The target is a helix-turn-helix transcriptional regulator from Methylobacterium, or possibly one domain of it, and the binder is a 112-residue nanobody.

Target sequence: MHTNFMEARYTACEYVAMPQVSLPADRKEEIASRVRVLRKAYFETQVAAAGRCQVSTNTWNHYEKGRSPPSDPVMMKLKVLHGITRDWIMDGSLYGMPPDTQERLLKTPDPGTRSNRRRDAEKTSA

Starting nanobody: EVQLVESGGGLVQAGGSLRLSCVASGIDVGSNILAWYRQPPGNERDWVATIKGTKLKYADSVKGRFTVSRDNAKNTLYLQMNSLEPEDTATYYCWDHLKMIWGQGTLVTVSS

Predicted starting complex, target first:
């Protein structure tokens, strides 16, 4: 049964008049959150993730802050290394990911950005 | 506009029980992958449980004591917590894996 079209948002039907000029701010944050999750799950540090994906740590941090989505070459490396799919990074679809990859990503909390972690720590300590 | 709103937290004695609720809007609790996390004071958020379709998974520390369920008519996710221990003290968060969004959290304090 093929249900990923209904879950994959708009990919199969992008010719309809959807806003394509820029990503909404919440979609950019969703993508950034998934990049932080996969980094925590498989690499632990931004330095390690950037190294394995052959980008600078600064470029990787831009992905995690939602300034740009990962490039196509970076997403290809993530798929080869760990089975993390482009559709999951961009849209959150689990279709096509190995079961072990799905489980690991689903158990890993978004660590947040440095600013968000500081804000959350202040709430907990108060 | 997606929202998750947790409630049901409070102060409870060790050995007691609480049921937490997470009321969702803008997403469908019945079809989405949802989870409970908790953040003990001064610590990082820890995974508690995930519901995906009919499949439930629990962290080892809560197996046998906590149960996740949902009510699709109320678009609500539940966490039944029994045999509570002081180590269960934390702010509990509902999480939606599709939208990558947290609720605001509900505090559970378990006194000895």
């Amino acid at each position: 049964m093929h249900t990923n079209f209904m879950e994959a948002r708009y990919t199969a039907c992008e010719y309809v008049a959807m806003p394509q000029v820029s990503l909404p701010a919440d979609r950019k944050e969703e993508i950034a959150s998934r990049v932080r999750v996969l980094r925590k799950a498989y690499f632990e540090t931004q330095v390690a993730a950037a190294g394995r994906c052959q980008v600078s740590t600064n470029t990787w941090n831009h992905y995690e802050k939602g300034r740009s989505p990962p490039s196509d070459p970076v997403m290809m490396k993530l798929k080869v290394l760990h089975g993390i799919t482009r559709d999951w990074i961009m849209d959150g679809s689990l279709y096509g990911m190995p079961p072990d990859t799905q489980e690991r990503l689903l158990k890993t909390p978004d660590p947040g950005t440095r600013s968000n972690r500081r804000r959350d720590a202040e709430k907990t300590s108060a | 506009e997606v929202q998750l709103v947790e409630s049901g937290g409070g102060l409870v004695q060790a050995g007691g029980s609480l049921r937490l609720s997470c009321v969702a809007s803008g997403i469908d609790v019945g079809s989405n992958i949802l989870a409970w996390y908790r953040q003990p004071p001064g610590n990082e958020r820890d995974w508690v449980a995930t519901i995906k379709g009919t499949k439930l998974k629990y962290a080892d520390s809560v197996k046998g004591r906590f149960t996740v369920s949902r009510d699709n008519a109320k678009n609500t996710l539940y966490l039944q917590m029994n045999s509570l221990e002081p180590e269960d003290t934390a702010t509990y968060y509902c999480w939606d894996h599709l939208k990558m969004i947290w609720g605001q959290g509900t505090l559970v304090t378990v006194s000895s």

Numbering runs sequentially along each chain, with no antibody scheme. The site is largely helical, with target E30, S33, R34 and K40 along one stretch and Q102, E103, L106 and K107 along another. Loops supply L94, P109 and D110.

At the start, K99 and M100 in the nanobody's CDR3 face the first stretch, while H97 sits against target L106. I33 in CDR1 and K52 in CDR2 reach target L94, and the framework aromatics Y37, W47, W95 and W102 line the segment from target L106 to D110. All structures and binding effects here come from computation rather than measurement. Each mutant is built on and compared with the best design so far, which I call the parent.

## Mutant 1: K52P

K52P is predicted to bind about as well as the parent. The lysine lies against target L94 and hydrogen-bonds to Q102, whereas proline makes no lasting contact. Binder H97 also loses its hydrogen bond to the target backbone. These contacts seem either to be worth little or to be compensated, and the parent stays.

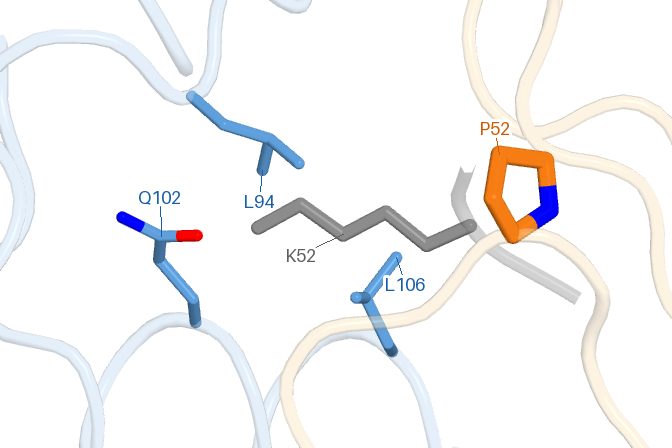
K52P beside target L94, Q102 and L106, with the old side chain gray, the new one orange and target residues blue. The close-ups each come from a single predicted structure, whose polar contacts are dashed; a bond that most other predictions lack is treated as absent in the text.

## Mutant 2: K99Y

The predicted affinity with K99Y trails the parent's by a long way. This CDR3 lysine rests on target E30 and forms a salt bridge with it. With tyrosine, the model cannot place the nanobody reliably. I suspect the lost charge, though the ring's bulk may matter too. We keep lysine.

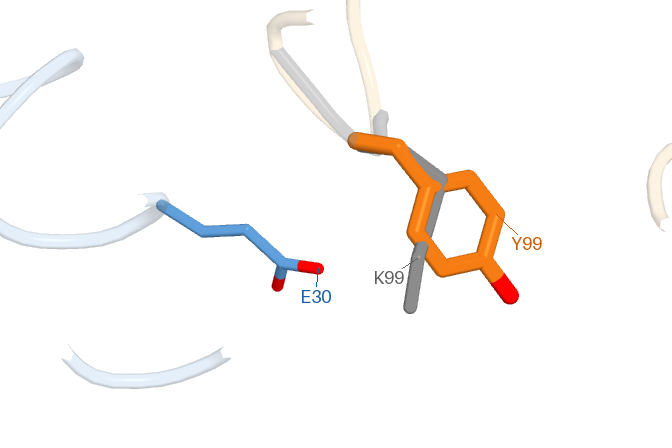
K99Y near target E30, with the mutant superimposed on the parent's pose.

## Mutant 3: H97F and M100Q

Should H97F and M100Q be made together, recognition is expected to deteriorate sharply. In the parent, H97 touches target L106 and hydrogen-bonds to its backbone, while M100 lies across target E30, S33 and R34. The mutant has no dependable bound structure. Phenylalanine cannot make that hydrogen bond and glutamine is more polar than methionine, but this pair cannot tell us which matters. Neither is kept.

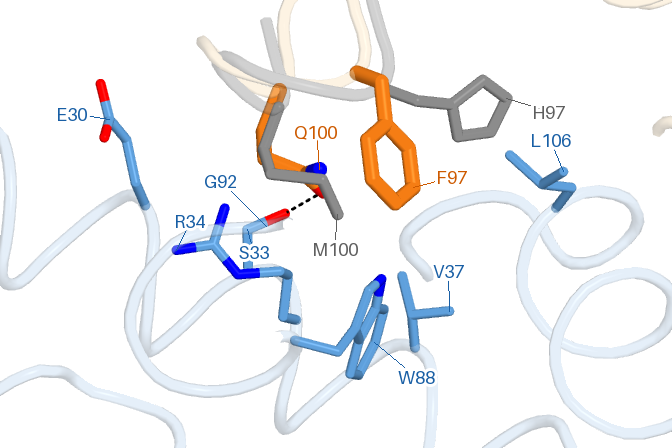
H97F and M100Q among target E30, S33, R34, W88 and L106.

## Mutant 4: L98N

For L98N, the computed verdict is stabilizing for binding. Leucine 98, in CDR3, hydrogen-bonds to target R34 through its backbone, while asparagine only grazes E30 and R34, so the contacts do not explain the gain. Perhaps a small polar residue suits a loop position where a greasy side chain finds little to cover. This becomes the parent.

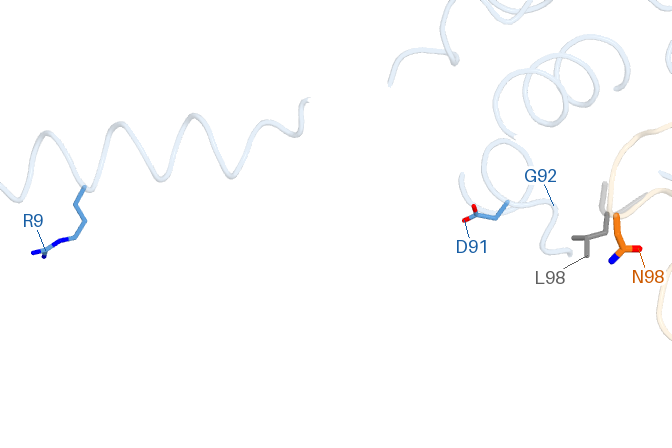
L98N with target R9, D91 and G92.

## Mutant 5: N98F

With N98F, the modelled interaction is strongly disfavoured. The asparagine's light touch on target E30 and R34 gives way to a complex too uncertain to interpret. A large hydrophobic ring may be a poor match for this part of the loop, and asparagine stays.

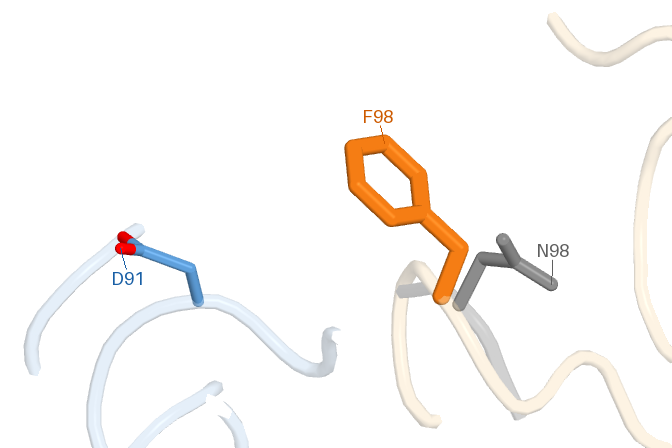
N98F with target D91.

## Mutant 6: N98L and K99P

The model says N98L with K99P greatly weakens the interface. No convincing bound arrangement emerges. Restoring leucine undoes the earlier gain, but the drop is larger than that alone suggests. Proline probably adds to it, since it removes the salt bridge to target E30 and constrains the CDR3 backbone. Both changes are dropped.

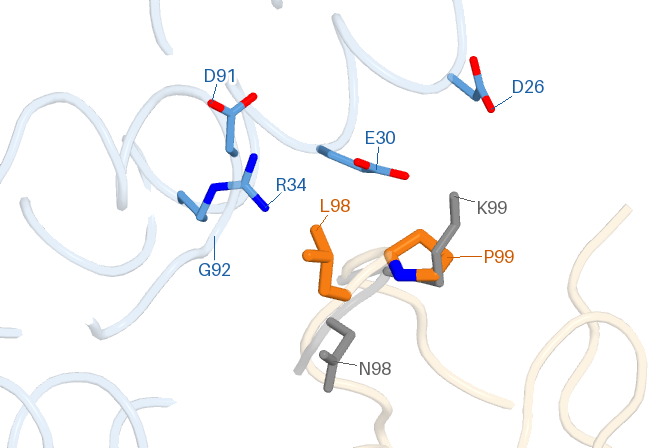
N98L and K99P superimposed on the parent's pose, with target D26, E30, R34, D91 and G92.

## Mutant 7: M100Y

M100Y behaves in the prediction as a badly compromised binder. Methionine is flexible and can mould itself to the helix surface at target E30, S33 and R34. The tyrosine mutant cannot be positioned with confidence, so I can only infer that a rigid ring fits that surface poorly. Methionine stays.

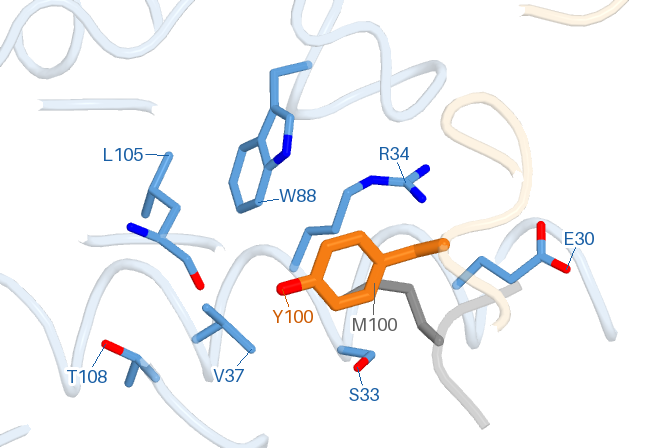
M100Y among target E30, S33, R34, V37, W88, L105 and T108.

## Mutant 8: T50Y

The computed affinity with T50Y far exceeds the parent's. Threonine 50, in CDR2, hardly reaches target L106. Tyrosine spans the gap, lying against E103, L106 and K107 and hydrogen-bonding to E103. Those residues share a helix face, where the leucine and the aliphatic stems of the charged side chains offer a natural bed for a ring. That added packing probably explains the gain, and Y50 is carried forward.

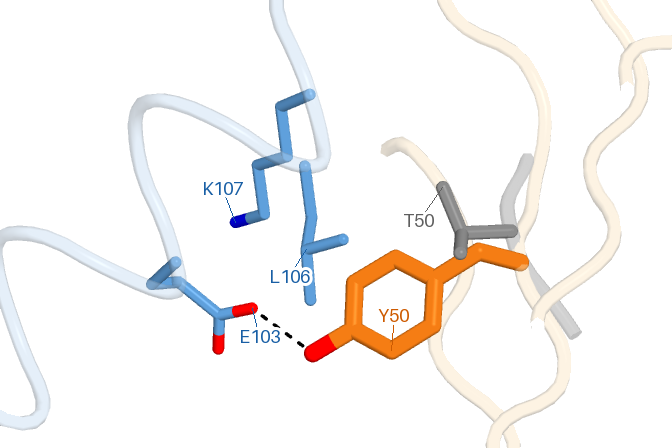
T50Y with target E103, L106 and K107.

## Mutant 9: Y50R

If we make Y50R, recognition is predicted to deteriorate. Arginine forms a salt bridge with target E103 and still touches L106, but gives up the ring's packing against E103 and K107. A charge pair apparently does not repay that loss, so tyrosine remains.

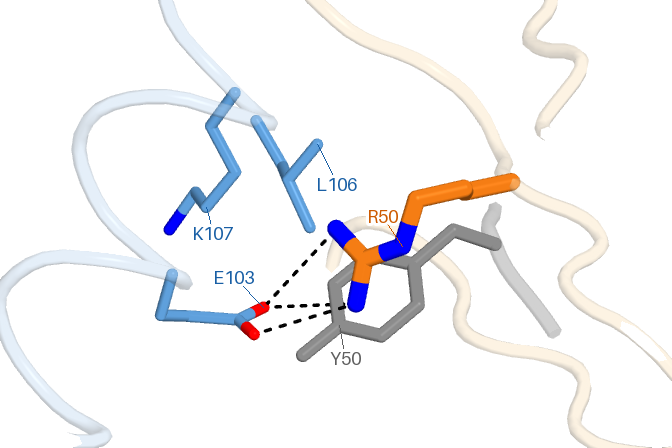
Y50R with target E103, L106 and K107.

## Mutant 10: Y50F

For Y50F, the modelled verdict is roughly neutral. Phenylalanine stays against target L106 and K107 but loses the hydrogen bond and packing at E103, and binder I33 slips off target L106. This suggests that the ring matters more than the hydroxyl. The parent keeps Y50.

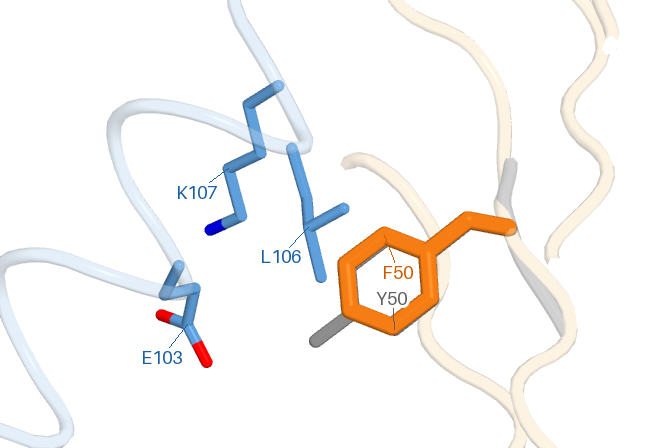
Y50F with target E103, L106 and K107.

## Mutant 11: I33Q and K99H

With I33Q and K99H, interaction is predicted to be heavily disfavoured. Binder residue 33 trades target L106 for L94, and histidine 99 touches target E30 without the salt bridge. Elsewhere, binder Y50 loses its hydrogen bond to E103 and its contact with K107, and binder W95 leaves D110. The result fits a need for charge at 99, as histidine is mostly neutral, but either change could be responsible. Neither goes forward.

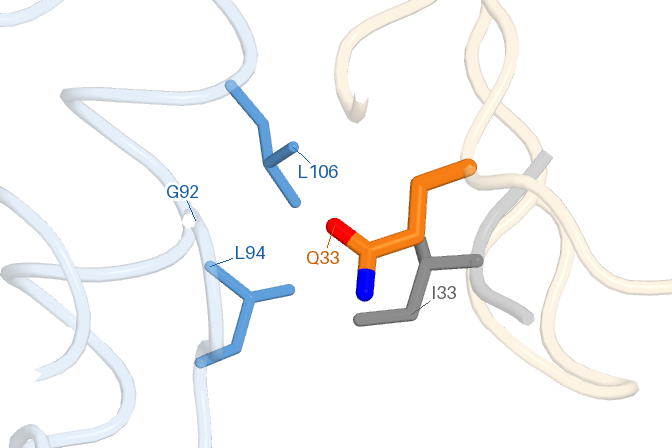
I33Q with target G92, L94 and L106.

## Mutant 12: M100A

The model has M100A weakening the interface severely. Alanine still touches target E30 but cannot reach S33 or R34. Binder R45 also comes off target P109, and binder Y50 off K107. Since both a short side chain and a bulky ring fare badly here, the site seems to need methionine's combination of reach and flexibility. The parent stands.

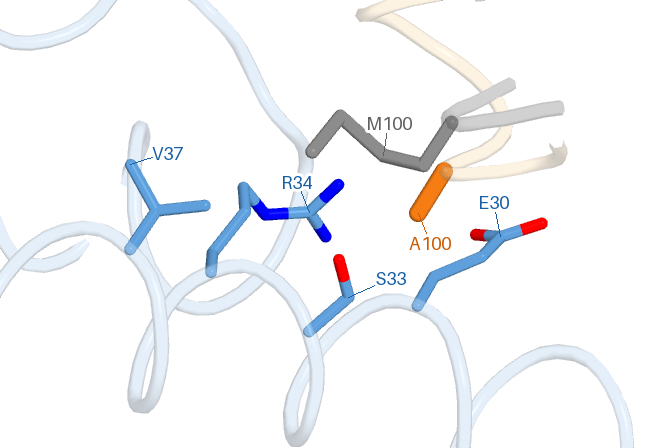
M100A with target E30, S33, R34 and V37.

## Mutant 13: Y50F and N98K

Y50F with N98K is predicted to give a much poorer binder. Phenylalanine covers target E103, L106 and K107 without the hydrogen bond, and lysine, like asparagine, only brushes E30 and R34. Because Y50F alone is about neutral, suspicion falls on N98K, at least in this combination, though the contacts do not show why. We keep neither.

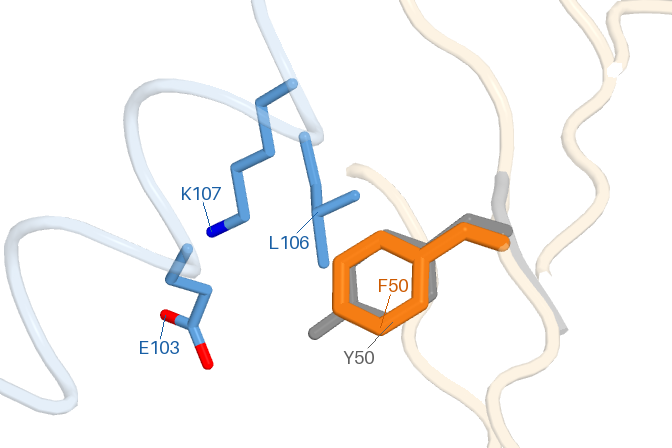
The Y50F change with target E103, L106 and K107.

## Mutant 14: N98I

The expected affinity with N98I falls below the parent's. Isoleucine recovers the backbone hydrogen bond to target R34 that leucine makes, and like leucine it does less well than asparagine. That bond seems a poor guide to this position, where the loop's own conformational preferences may count for more. Asparagine stays.

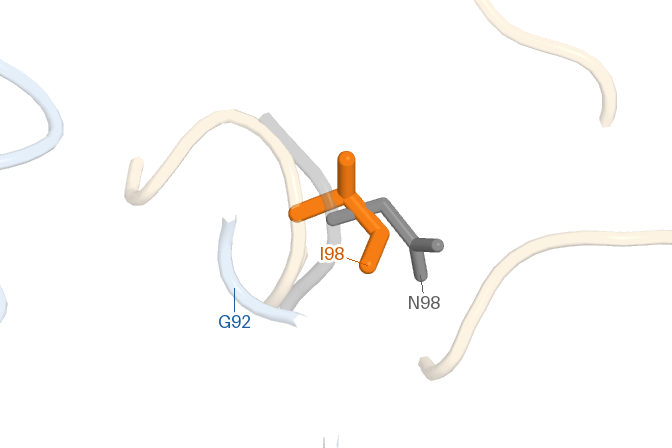
N98I with target G92.

## Mutant 15: N98R

Should N98R be made, modelled recognition declines. Arginine also makes the backbone hydrogen bond to target R34, and binder K99 gains a salt bridge to target D26 and packing against E30. The added contacts leave the loss unexplained. Every alternative tried at 98 is larger than asparagine, so size may be the common factor. The parent is unchanged.

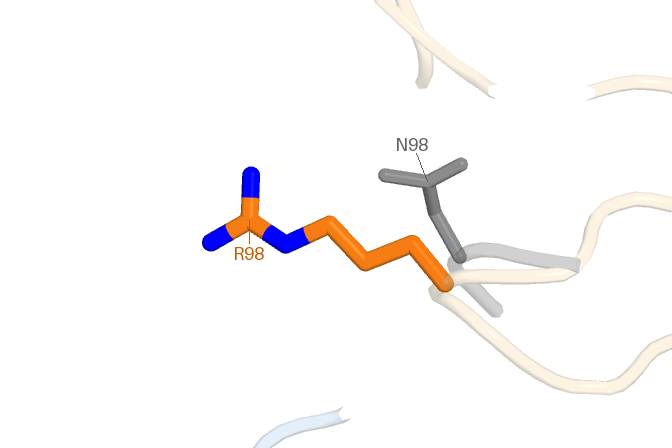
N98R, with no target residue near enough to draw.

## Mutant 16: H97F

For H97F alone, the computed verdict is strongly destabilizing for binding. Phenylalanine contacts target W88, L105 and L106 but cannot hydrogen-bond to the L106 backbone. Binder K52 leaves target L94, binder W95 leaves D110, and binder W102 picks up T113. My reading is that the larger, nonpolar ring shifts how the nanobody sits. This change could by itself account for mutant 3, and it is not kept.

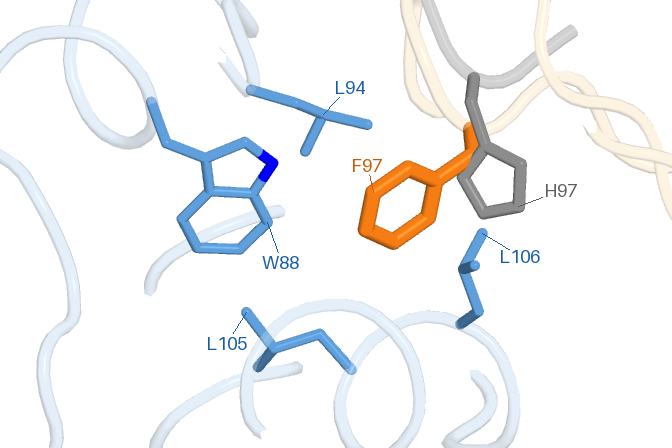
H97F among target W88, L94, L105 and L106.

## Mutant 17: N32H and H97N

With N32H and H97N, the predicted interaction is favoured over the parent's. Residue 32, in CDR1, makes no persistent target contact before or after. Asparagine 97 gives up the backbone hydrogen bond and only skims target L106. The contacts therefore do not explain the gain, and neither change is tested alone, so both go forward with the credit undivided.

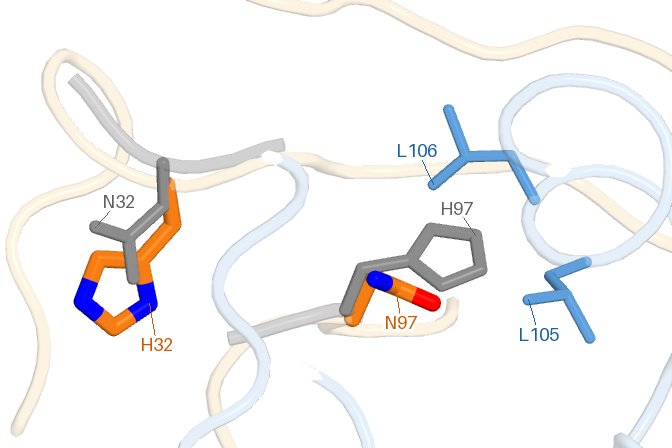
H97N and N32H with target L105 and L106.

## What the target wants

The best design is mutant 17, which carries N32H, T50Y, H97N and L98N. It is predicted to bind far better than the starting nanobody, and its interface is modelled with confidence.

Final nanobody: EVQLVESGGGLVQAGGSLRLSCVASGIDVGSHILAWYRQPPGNERDWVAYIKGTKLKYADSVKGRFTVSRDNAKNTLYLQMNSLEPEDTATYYCWDNNKMIWGQGTLVTVSS

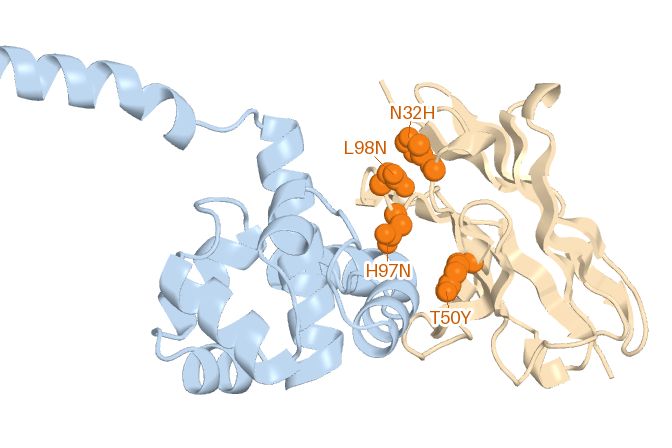
The whole final complex, with the target pale blue, the binder pale orange and the side chains that differ from the start as orange spheres.

The predictions favour an aromatic ring at binder position 50, lying on the helix face formed by target E103, L106 and K107. Tyrosine and phenylalanine serve about equally, and arginine less well. Against the other helix they favour a positive lysine at 99, paired with target E30, and a long, flexible methionine at 100, across E30, S33 and R34. Around these, binder I33 touches target L106, binder K55 and E44 pair with target E103 and K40 respectively, and the framework aromatics cover target L106 to D110, although none of these supporting residues is tested individually.

At binder positions 97 and 98 the predictions favour small polar side chains that make little contact, with the caveat that N97 is seen only alongside H32. They argue against phenylalanine at 97, larger hydrophobic or positive residues at 98, giving up the lysine at 99, and either truncation or a bulky ring at 100.